Mutating a minibinder against a bacterial hemerythrin-like protein

The target was a bacterial hemerythrin-like domain-containing protein.

Target sequence: MITFEEINHHNHKILERINIISYMIKDRTICDSDVTCDLFFDLMDRIKNQMDVEERELYRDMLTHSDSSIKTTADNFLSGAAEIRRVYKHYMKRWCHNKNLRIKNHEEFVQETDDFLDLIQLRIIDKTEKFYPAVRSVYGEKMAA

Starting binder sequence: KKKTIKKKYVQFFTRFAKFLIKNNKDSKKSKKEIKYPMDTLKDILIEIFDDDDDDSDDFKKELDDVIDEVFKEYE

All structures and changes in binding described here came from computer predictions, not from laboratory measurements.

The first mutant combined N23L in binder helix 1 with I44V and I48R in helix 2, and it was predicted to bind more tightly than the starting design. L23 rested against target Y23, which the asparagine had only grazed, while the smaller V44 kept target I20 but lost R17. R48 lay against target L39 and formed a salt bridge with D42. Both the added nonpolar contact and the charge pair may have helped. This mutant became the reference, the design on which further mutations were made and judged.

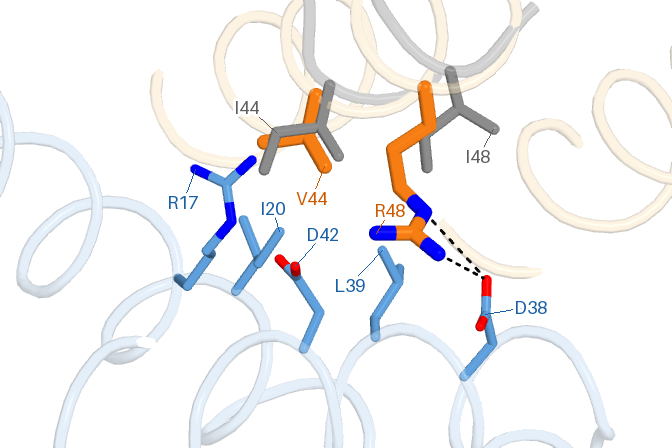
I44V and I48R near target R17, I20, L39 and D42, with old side chains in gray, new ones in orange and target residues in blue. In every panel, a dashed line is a polar contact in that particular model; the text follows the consensus of the predictions, so the two can differ.

S30E in a binder loop, paired with E33K in helix 2, was disfavored by the calculation. Neither original residue had a steady contact with the target, and K33 merely brushed target Y23. Binder R48 slipped off target L39, but the contacts offered no clear explanation.

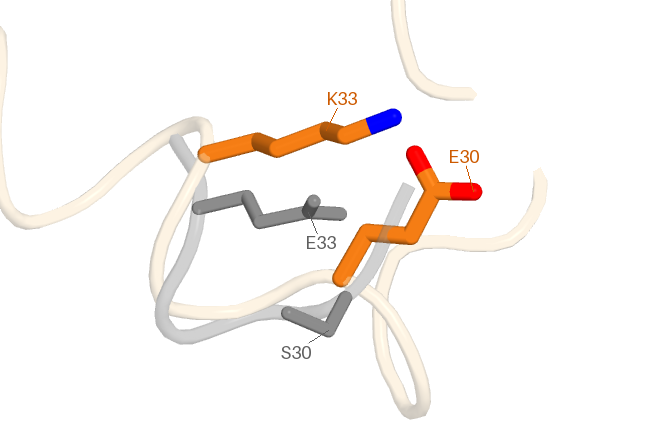
S30E and E33K, with no target residue close enough to be drawn.

The helix 1 mutations F16N and F19M gave a mutant far inferior by the score. F16 had covered target Y23 and M24, whereas N16 met I30 instead. M19 kept target D27 and I30 and exchanged K26 for Y23. A small polar amide probably made a poor substitute for a phenyl ring on this nonpolar patch.

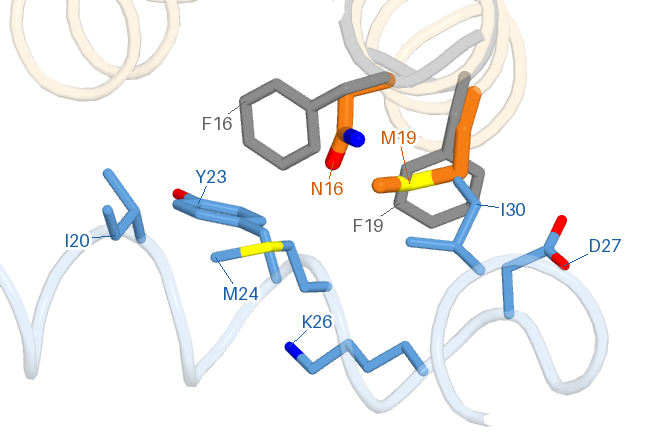
F16N and F19M near target Y23, M24, K26, D27 and I30.

With L20F in helix 1 and T40D and E47S in helix 2, the binder was predicted to bind much more weakly. F20 still touched target Y23, but D40 put a negative charge beside target E16, and S47 gave up the salt bridges to target K13 and R17. Lost attraction, perhaps compounded by repulsion, was a plausible cause.

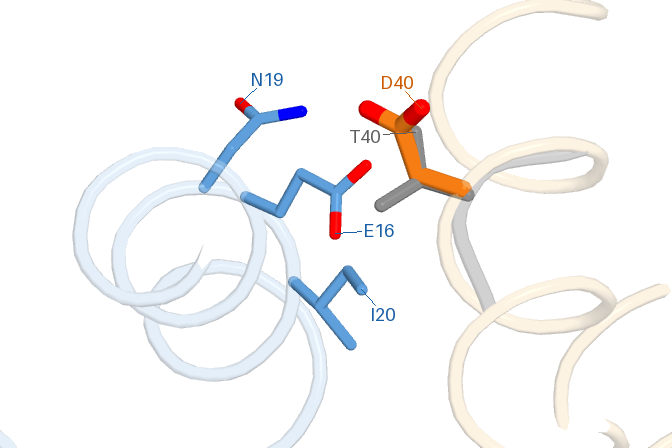
T40D beside target E16, N19 and I20.

Y36F and E47D, both in helix 2, were strongly disfavored by the calculation. Without its hydroxyl, residue 36 hardly reached target N19. D47 still paired with target K13 and R17 and added R46, yet binder K8, R15 and L41 lost contact with target V35, I30 and M24, respectively. The shorter acid may have held its partners at the expense of packing elsewhere.

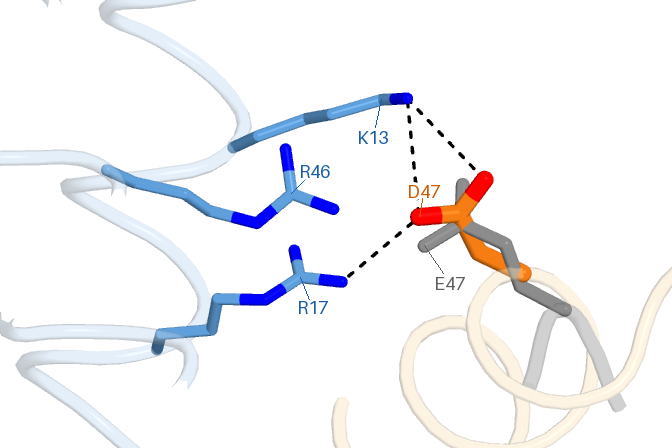
E47D with target K13, R17 and R46.

Another helix 2 pair, V44W and R48A, was inferior to the reference by the score. Where valine had touched only target I20, tryptophan also reached R17, I21, L39 and L43 and hydrogen-bonded to D42. However, A48 lost the salt bridge to target D42, and binder P37 came away from target Y23. The larger footprint at position 44 apparently did not make up for the losses.

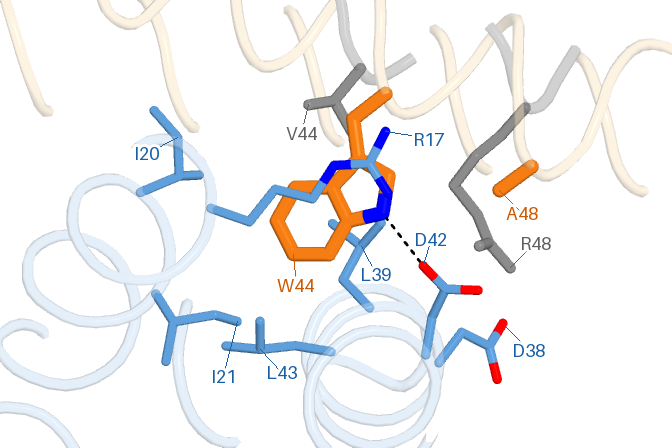
V44W and R48A among target R17, I20, I21, L39, D42 and L43.

L23M in helix 1, together with E47Q and R48K in helix 2, led to weaker predicted binding. M23 preserved the contact with target Y23. Neutral Q47 could not form salt bridges with target K13 and R17, and K48, although still positive, had no steady partner. The missing charge pairs were the likeliest explanation.

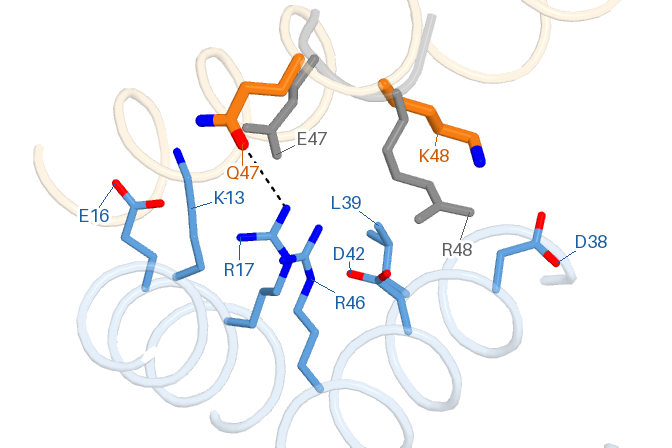
E47Q and R48K near target K13, E16, R17, L39 and D42.

The mutant carrying F16D, F19M and L20P in helix 1 was far inferior by the score. It could not be placed reliably on the target, so its contacts were unknown. The original residues had covered target Y23, M24, K26, D27 and I30. Burying an aspartate is generally costly and proline disrupts helices, so either could have spoiled this surface.

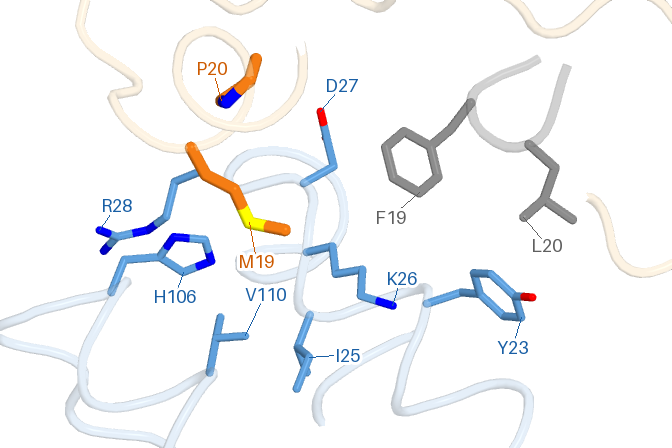
F19M and L20P, with the mutant laid onto the reference pose, near target Y23, K26 and D27.

F12V and F16G in helix 1, combined with E47A in helix 2, were heavily disfavored by the calculation, and the binding geometry was again uncertain. In the reference, F12 sat among target M24, I30, S33, V35 and T36, with F16 alongside. Removing both rings and the charge of E47 probably left too little to hold either helix on the target.

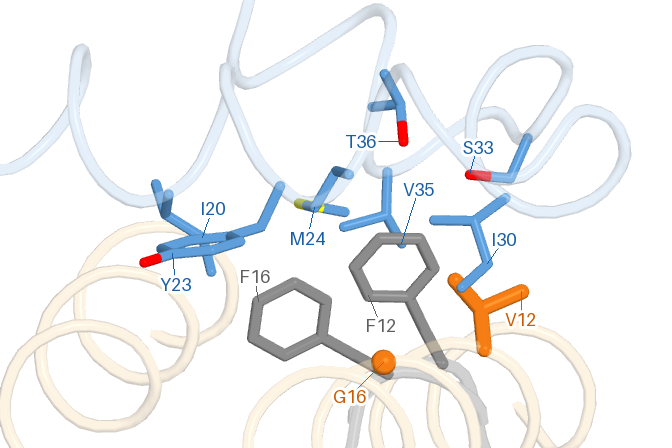
F12V and F16G with target Y23, M24, I30, S33, V35 and T36.

When L20K in helix 1 accompanied E47A, the binder was predicted to bind far more weakly. K20 scarcely met target Y23, and binder L23 lost that ring too. Alanine removed the salt bridges to target K13 and R17. The damage could have come from either site or from both.

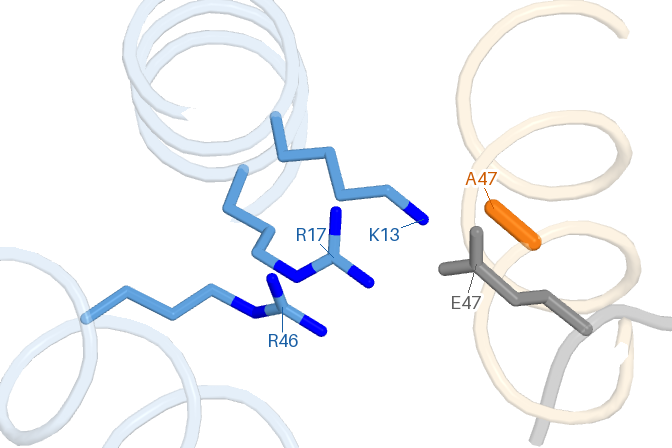
E47A facing target K13, R17 and R46.

K8E, F16Y and L20Y, all in helix 1, produced a mutant inferior by the score. E8 replaced a salt bridge to target D34 with a meeting of like charges. Both tyrosines preserved the earlier packing, and Y16 added a hydrogen bond to the backbone of target I20, but binder Y36 and P37 lost target N19 and Y23. Keeping a large ring at position 16 may have limited the loss.

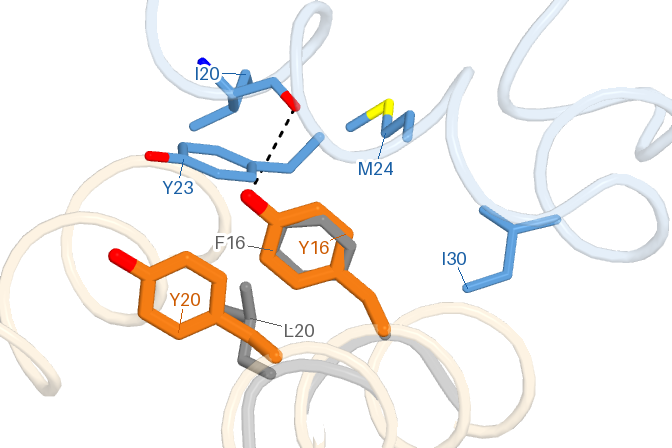
F16Y and L20Y near target I20, Y23, M24 and I30.

P37L and R48E in helix 2, with V70L in helix 3, were disfavored by the calculation. L37 kept target Y23 and added N19, while position 70 stayed off the interface. E48 faced target D42 with a like charge in place of a salt bridge, which made this reversal the most plausible liability.

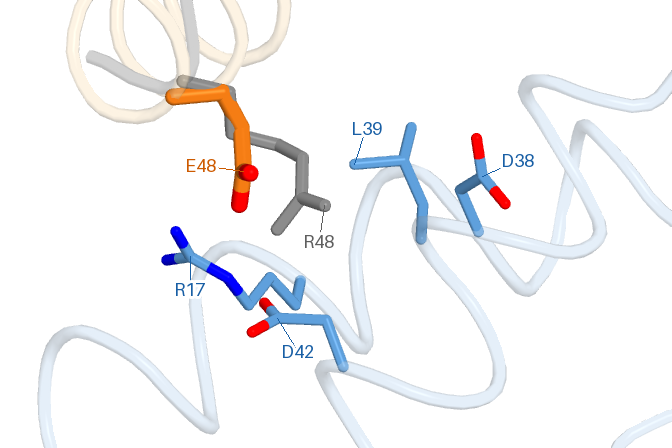
R48E near target R17, D38, L39 and D42.

K3E in helix 1 and T40S in helix 2 left predicted binding about the same, and the reference was retained. Position 3 had no steady contact in either form. S40 traded packing against target E16 and I20 for a hydrogen bond to N19, possibly an even exchange. Binder D43 and E47 also came near target E16, so nearby like charges did not always bring a net penalty.

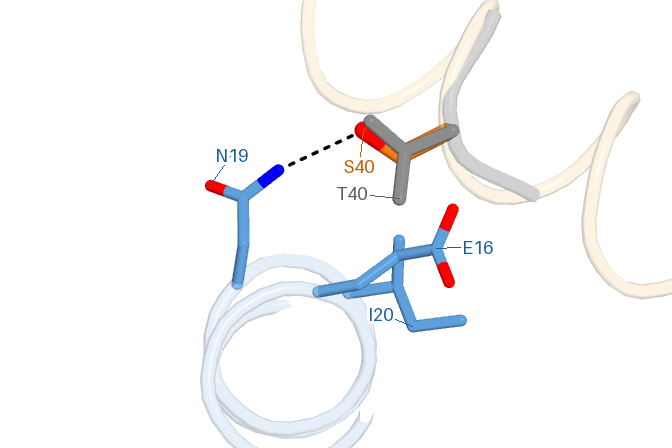
T40S beside target E16, N19 and I20.

The pairing of F12D in helix 1 with R48Y in helix 2 was predicted to bind more weakly. D12 lost target M24, I30 and T36 and sat near the negative D34, although it hydrogen-bonded to the backbone of D34 and V35. Y48 held target D42 through a hydrogen bond instead of a salt bridge. These polar contacts seemed to compensate only in part.

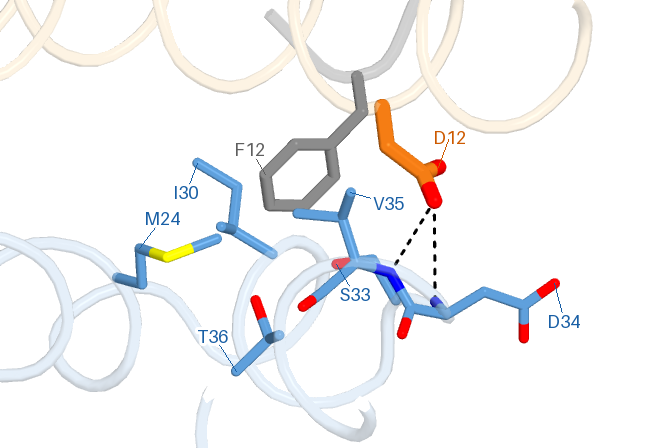
F12D among target M24, I30, S33, D34, V35 and T36.

F12Y in helix 1, with L41W and R48Y in helix 2, was far inferior by the score. Y12 lost target M24, I30 and T36 despite keeping a ring. W41 added target L39 to I20 and M24, and Y48 touched target L39 and D42 without a charge pair. The site around position 12 may have been ill suited to a hydroxyl, although the bulk of W41 could also have displaced it.

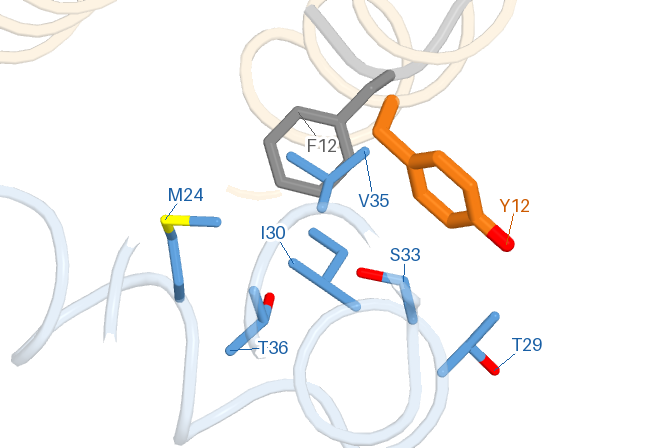
F12Y among target M24, I30, S33, V35 and T36.

K8R in helix 1 and V44N in helix 2 were neither favored nor disfavored by the calculation, and they were not kept. R8 lost the salt bridge to target D34 and only skimmed V35, while N44 left target I20. Those contacts therefore appeared to contribute little.

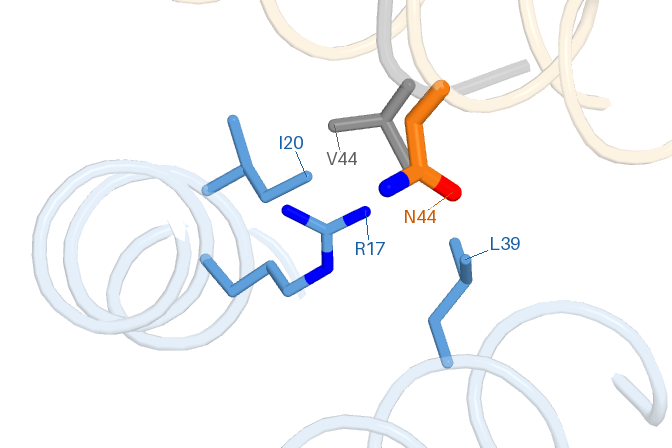
V44N near target R17, I20 and L39.

I21V in helix 1 and K29I in the following loop gave a mutant superior by the score, and it became the new reference. Position 21 had no steady target contact before or after. Unlike the lysine in the previous reference, I29 settled against target Y23, joining binder F16, L20, L23 and P37, while binder V44 lost target I20. Fuller nonpolar cover of the tyrosine was a reasonable explanation, though an indirect effect of V21 could not be excluded.

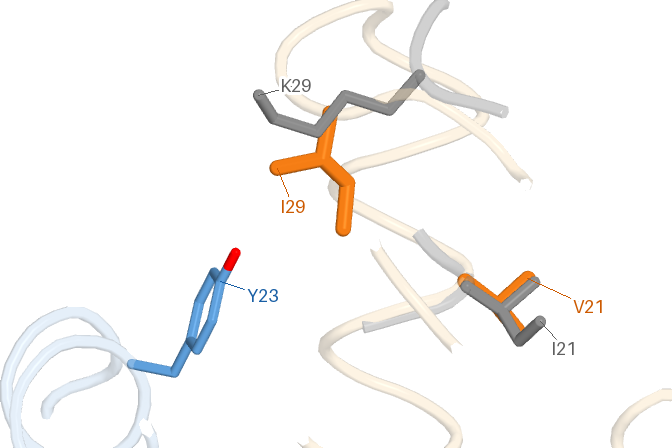
K29I and I21V with target Y23.

R15F and F16H in helix 1, along with I29R in the loop, were strongly disfavored relative to this new reference. F15 kept target T29 and I30, H16 kept target Y23 and M24 and added I30, and R29 hydrogen-bonded to target Y23 instead of packing against it. Binder K8, F12 and R48 lost target V35, T36 and L39, respectively. More polar residues around the tyrosine were probably a poorer match, even though they stayed in contact.

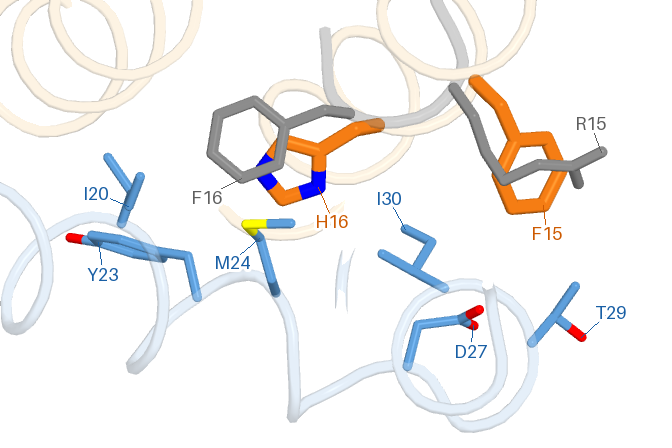
F16H and R15F near target Y23, M24, T29 and I30.

The best design overall carried I21V, N23L, K29I, I44V and I48R. It was predicted to bind more tightly than the starting binder, with a confidently modelled interface.

Final binder sequence: KKKTIKKKYVQFFTRFAKFLVKLNKDSKISKKEIKYPMDTLKDVLIERFDDDDDDSDDFKKELDDVIDEVFKEYE

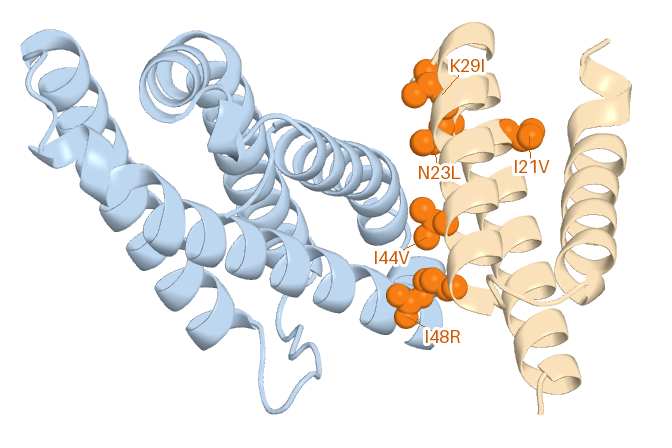
The whole final complex, with the target in pale blue, the binder in pale orange and side chains that differ from the start as orange spheres.

Because mutations came in groups, the preferences at single positions remained inferences. The predictions favored a nonpolar center, with binder F12 against target M24, I30, V35 and T36, F16 against target Y23 and M24, F19 on target I30, and L41 on target I20 and M24. They also favored aliphatic side chains around target Y23, supplied by L20, L23 and I29. Beside this center, the preferred residues were long and oppositely charged to their partners: glutamate at binder position 47 for target K13 and R17, and arginine at position 48 for target D42.

Binder positions 3, 8, 40 and 44 tolerated some substitutions. The predictions went against mutants that made positions 12 or 16 smaller or more polar, replaced L20, shortened or neutralized E47, or exchanged R48, even when those mutants gained contacts elsewhere.